The target is a bacterial PIN-family protein, the putative toxin component of a toxin-antitoxin system.

Target sequence: MKVIIDTNVLLSAAWKDKTPEEVVLWILSQDDWEWVVSEDILTEYREVIHREKFGLDSEILDRWETIIRELTTLIDINIDIEFPRDKRDAKFLACALISQADYFITGDKDFSEAKKIINTTVISVSAFKNLVIQK

Starting nanobody, numbered sequentially along the chain: EVQLVESGGGLVQAGGSLRLSCAASGRTFSELIFGWFRQAPGKERTFVARITKNLAITYYADSVKGRFTISRDNAKNTVYLQMNSLKPEDTAIYYCAAILVDLERGVTFYWGQGTQVTVSS

Modelled complex:
Amino acid sequence: MKVIIDTNVLLSAAWKDKTPEEVVLWILSQDDWEWVVSEDILTEYREVIHREKFGLDSEILDRWETIIRELTTLIDINIDIEFPRDKRDAKFLACALISQADYFITGDKDFSEAKKIINTTVISVSAFKNLVIQK
Amino acid sequence: EVQLVESGGGLVQAGGSLRLSCAASGRTFSELIFGWFRQAPGKERTFVARITKNLAITYYADSVKGRFTISRDNAKNTVYLQMNSLKPEDTAIYYCAAILVDLERGVTFYWGQGTQVTVSS
């Protein structure tokens, strides 16, 4: 199973928000689940978690830096595909297409146009916990 | 607490082979993810290989794919790195790492002391 995680979900997990942290840790604990990323996604992850306004403790930052570097699966995105209606999420949608990810864990977003070309299930953190973890 | 002791490093000619071992103690071996990392002089420590807990799924850096093989022996509490077709660029201190994922405590990394591998031309 392959999963893509929105940057906001990563940030919430790093803040130790209960449900986002539980979901991310569960994925990391499963042998047959992969947290997939691209170079562009990793760049965004690193930029966002280091923003001073979020005030993350240095020990927490070092831990999550190590996690996203060492426990993710890097996917090479070398195709030129655009998502004109979803430009902010284009890197995640491109990764979903190329990796054939099973899930994209994000907030309450509508990707009706992108869903015409990707087979990825777009799901909230709470729905993932209730329907996939707790099944 | 996890304790990791690497062994099997040394001097080898280019094209040669070495097998690194990492003996683990202090926690249940089967609950740990293991990895090998390396640090060349003046450079940052980089990923080499990782092996998962139960299914023993393996991951490799592109620079070592097809040449290196990570394995684990749960009966001996030992992780191995078989290194074949060694190149001078493989010269580094090699570190074993154990990774514990605990749903209540988070992710913890444990590191060994390292073993030197030197590949001469």

All structures and binding effects here are computational predictions, and none was measured experimentally.

## Round 1: positions 52, 59 and 103

Q: What happens when the binder takes T52->V and Y59->R in CDR2, plus L103->R in CDR3?

A: The trio underperforms the starting design in silico by a wide margin. T52 hydrogen-bonded to target D31, Y59 grazed target E34 and T73, and L103 lay against target L25 and W26. The mutant cannot be placed reliably. Losing a hydroxyl or putting charge on a greasy patch could each be responsible.

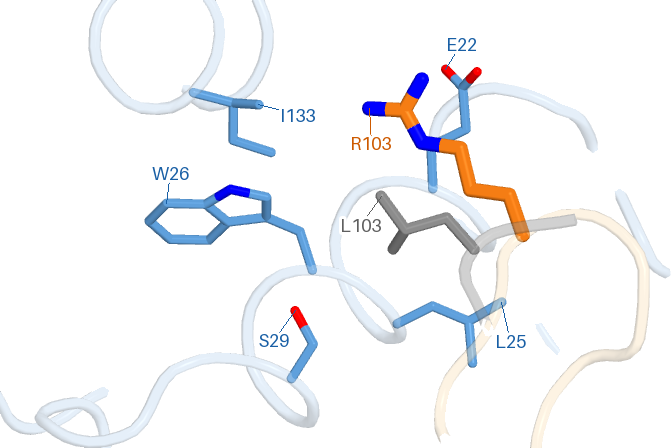
L103->R near target E22, L25 and W26, with the old side chain gray, the new one orange and target residues blue. Here and below, any dashes link polar atoms that lie close in one sampled model; the text goes by what most predictions agree on, which may be fewer bonds.

## Round 2: position 109

Q: How does F109->Q in CDR3 fare?

A: It heavily underperforms in silico. The ring rested on target T66 and I67, and with glutamine no dependable binding mode emerges. A polar amide probably cannot replace that broad nonpolar face.

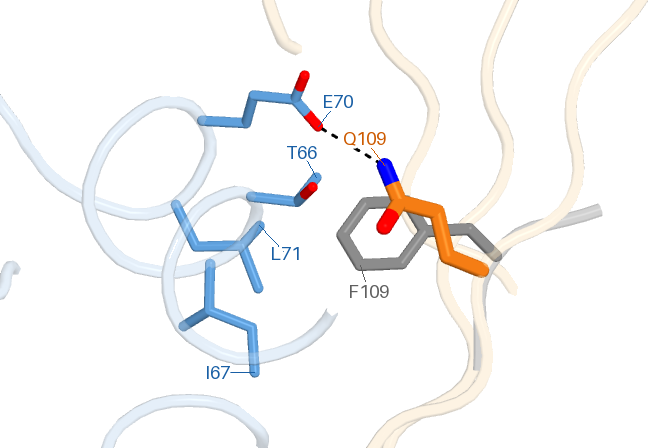
F109->Q beside target T66, I67, E70 and L71.

## Round 3: position 109

Q: And F109->P?

A: Proline also underperforms badly in silico, again leaving the complex uncertain. It is nonpolar, but short and restrictive for the backbone. Both results suggest that the ring's reach to target T66 and I67 matters.

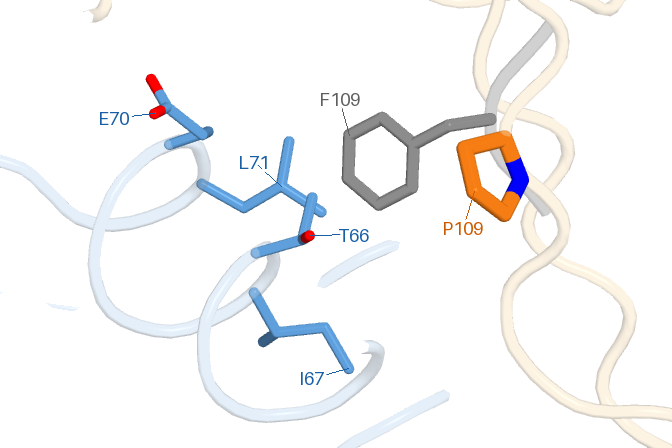
F109->P beside target T66, I67, E70 and L71.

## Round 4: positions 54, 99 and 103

Q: What about N54->K in CDR2 with I99->F and L103->M in CDR3?

A: This set outperforms the start in silico and becomes the working design. K54 keeps the backbone hydrogen bond to target D31. F99 covers target E70 as well as L71, M103 adds target E22 to L25 and W26, and binder F109 now meets target R63. Broader packing may explain the gain, though this round cannot divide the credit.

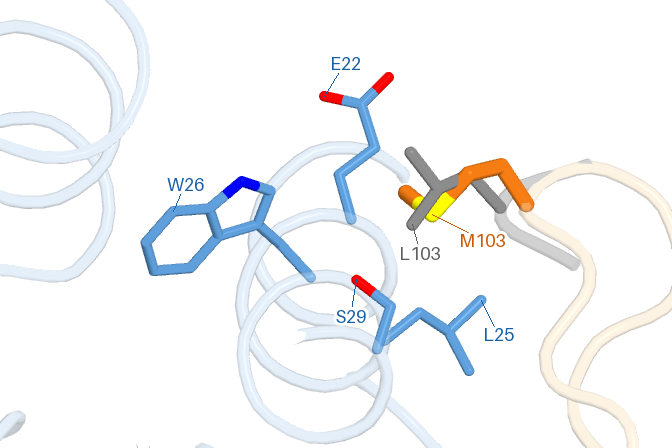
L103->M beside target E22, L25 and W26.

## Round 5: position 52

Q: What does T52->K do in CDR2?

A: Lysine outperforms threonine in silico and joins the working design. It still lies against target D31, but trades the hydrogen bond to that residue for bonds to the backbone of target Q30 and W33. Its length probably lets the amine reach carbonyls that threonine cannot.

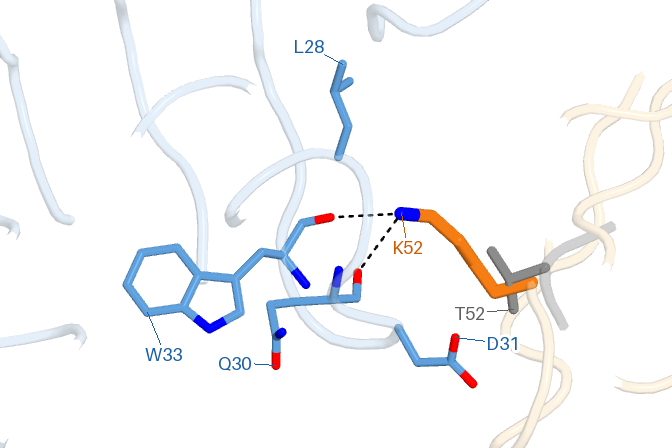
T52->K among target Q30, D31 and W33.

## Round 6: position 105

Q: Does R105->I in CDR3 make a difference?

A: It ties with the working design in silico and is not kept. Arginine only brushed target R63, and the isoleucine variant hydrogen-bonds to that residue through its backbone. The side chain here seems to matter little.

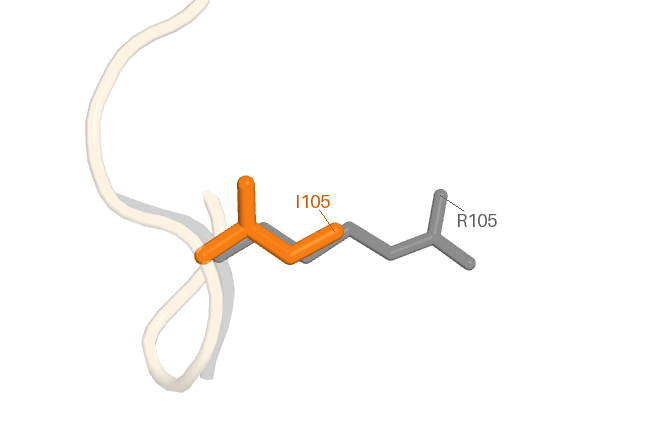
R105->I, with no target residue near enough to be drawn.

## Round 7: position 107

Q: How does V107->E in CDR3 compare?

A: In silico, it underperforms severely. Valine sat against target I67. Glutamate keeps that contact and forms a salt bridge with target R63, but binder M103 leaves target L25, and framework E44 and R45 lose their bonds to target R69. The ion pair probably cannot repay placing charge on a hydrophobic surface.

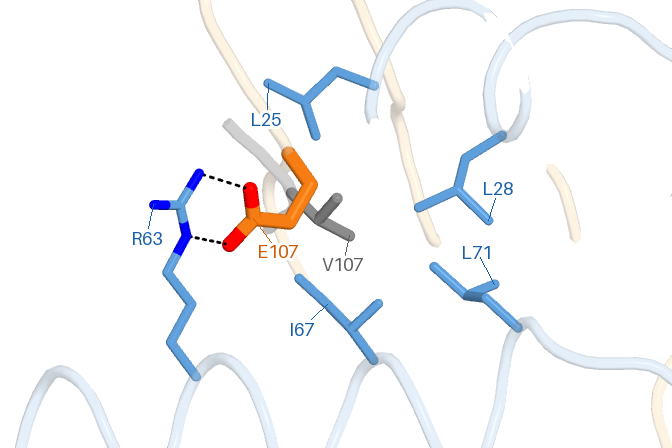
V107->E near target R63, I67 and L71.

## Round 8: position 59

Q: What does Y59->R in CDR2 do on its own?

A: The two designs are about level in silico, so tyrosine stays. Packing against target E34 becomes a salt bridge, and binder V107 reaches target L71. However, binder R50 leaves L71 and the framework bonds to target R69 disappear, so gains and losses may cancel. This mutation alone seems unlikely to explain round 1.

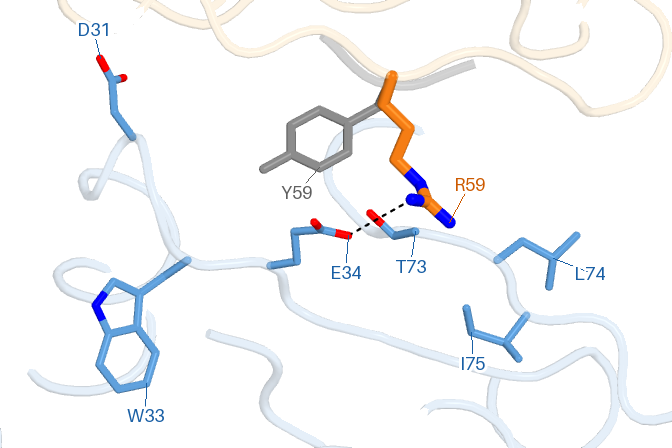
Y59->R near target D31, E34 and T73.

## Round 9: position 59

Q: What if the mutation is Y59->S?

A: Performance in silico is essentially unchanged, and the working design stands. Serine gives up target E34 and finds no lasting partner, while binder I57 loses target D32 and binder R45 its bond to target R69. Position 59 appears to carry little of the load.

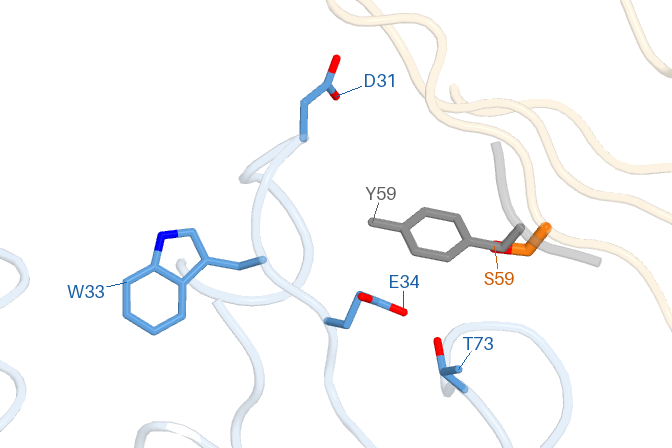
Y59->S near target D31, E34 and T73.

## Round 10: position 50

Q: How does R50->Y in CDR2 turn out?

A: Tyrosine drastically underperforms in silico. Arginine hydrogen-bonded to the backbone of target E70 and to T73 while lying along L71. No trustworthy arrangement is found for the mutant, perhaps because a stiff ring with a hydroxyl cannot reproduce that network.

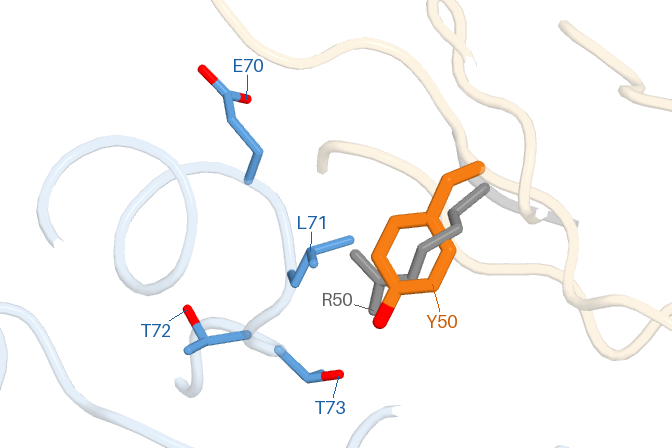
R50->Y beside target E70, L71 and T73.

## Round 11: positions 52, 53 and 103

Q: What follows from K52->T and K53->A in CDR2, together with M103->L in CDR3?

A: The combination underperforms in silico and is dropped. T52 bonds to target D31 in place of the Q30 and W33 backbone. A53 loses the hydrogen bonds to target S29 and D31. L103 touches target W26 instead of E22, and binder V101 slips off target L25. Undoing round 5 plausibly contributes, but the effects are not separated.

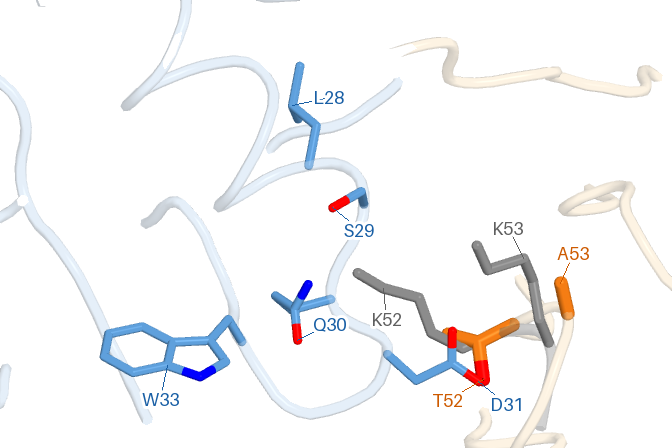
K52->T and K53->A near target S29, Q30, D31 and W33.

## Round 12: position 99

Q: What does the reversal F99->I in CDR3 show?

A: Isoleucine underperforms in silico, so phenylalanine remains. The smaller side chain keeps target L71 but loses E70, and binder F109 parts from target R63. This isolates a mutation from round 4 and suggests that the ring's wider coverage helps.

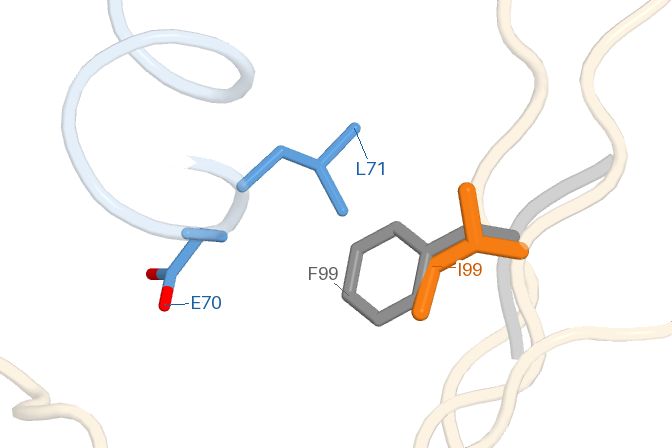
F99->I beside target E70 and L71.

## Round 13: position 50

Q: What about R50->I in CDR2?

A: This mutant underperforms sharply in silico. Isoleucine only skims target E70 and L71, and the hydrogen bonds to E70 and T73 are gone. Together with round 10, this points to a need for arginine's reach and hydrogen-bond donors.

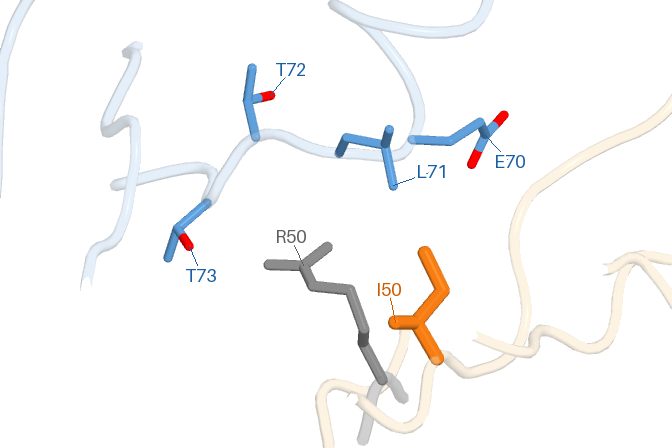
R50->I beside target E70, L71 and T73.

## Round 14: positions 54, 55 and 107

Q: How do K54->R and L55->W in CDR2 fare with V107->L in CDR3?

A: Together they underperform greatly in silico. R54 and W55 keep their backbone bonds to target D31, R54 adds packing there, and L107 reaches target L71 as well as I67. Yet binder F99 loses target E70, binder F109 loses I67, and binder E44 loses its salt bridge to R69. Extra bulk may displace these contacts, though no single mutation can be blamed.

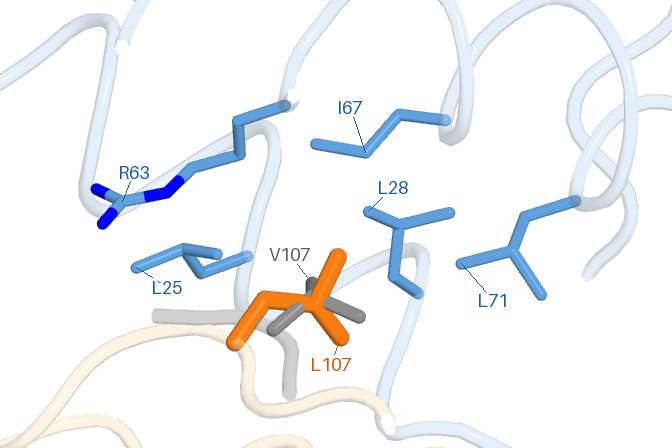
V107->L near target I67 and L71.

## Round 15: position 53

Q: What does K53->P do in CDR2?

A: Proline outperforms lysine in silico and enters the working design. It gives up hydrogen bonds to the target S29 backbone and to D31, which it now hardly contacts. Meanwhile binder K54 settles against D31, and binder Y59 bonds to the D31 backbone. Proline may hold the loop in a shape that suits its neighbours, though the contacts alone do not establish this.

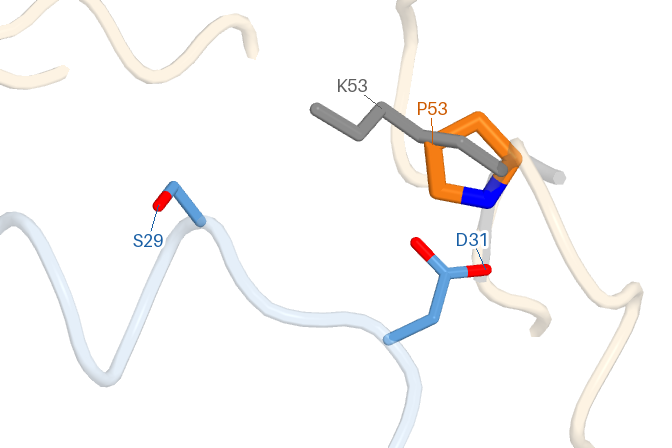
K53->P near target S29 and D31.

## What the predictions favor

The best design carries T52->K, K53->P, N54->K, I99->F and L103->M. It far outperforms the start in silico, and its predicted interface is moderately confident.

Final sequence: EVQLVESGGGLVQAGGSLRLSCAASGRTFSELIFGWFRQAPGKERTFVARIKPKLAITYYADSVKGRFTISRDNAKNTVYLQMNSLKPEDTAIYYCAAFLVDMERGVTFYWGQGTQVTVSS

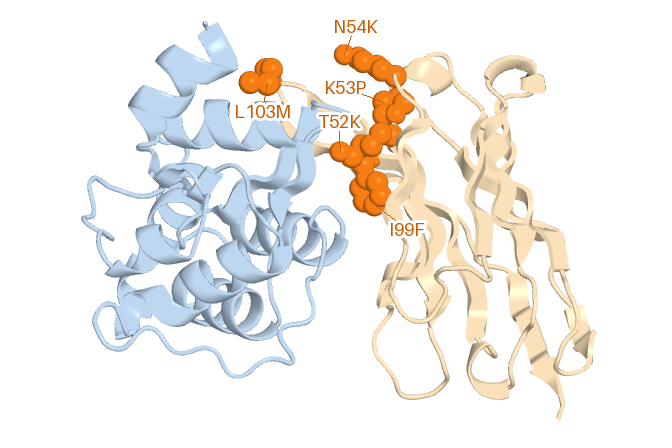
The final complex, with the target pale blue, the binder pale orange and side chains that differ from the start as orange spheres.

Against the target's helices, the predictions favor a nonpolar CDR3. Aromatic rings at binder positions 99 and 109 cover target E70 and L71, and R63, T66 and I67, respectively. Binder V101 and M103 cover the patch around target L25, and a compact V107 meets target I67.

Against the target's loops, they favor long hydrogen-bond donors in CDR2: R50 for target E70, T72 and T73, and K52 for the backbone of target Q30 and W33. Proline suits binder position 53, while the backbone at 54 and 55 holds target D31. Binder positions 59 and 105 tolerate the changes tried.

The predictions argue against replacing binder R50, removing the ring at 99 or 109, putting a negative charge at 107, or enlarging 54, 55 and 107 together. A new salt bridge is not enough to improve a design when established contacts are lost along the way.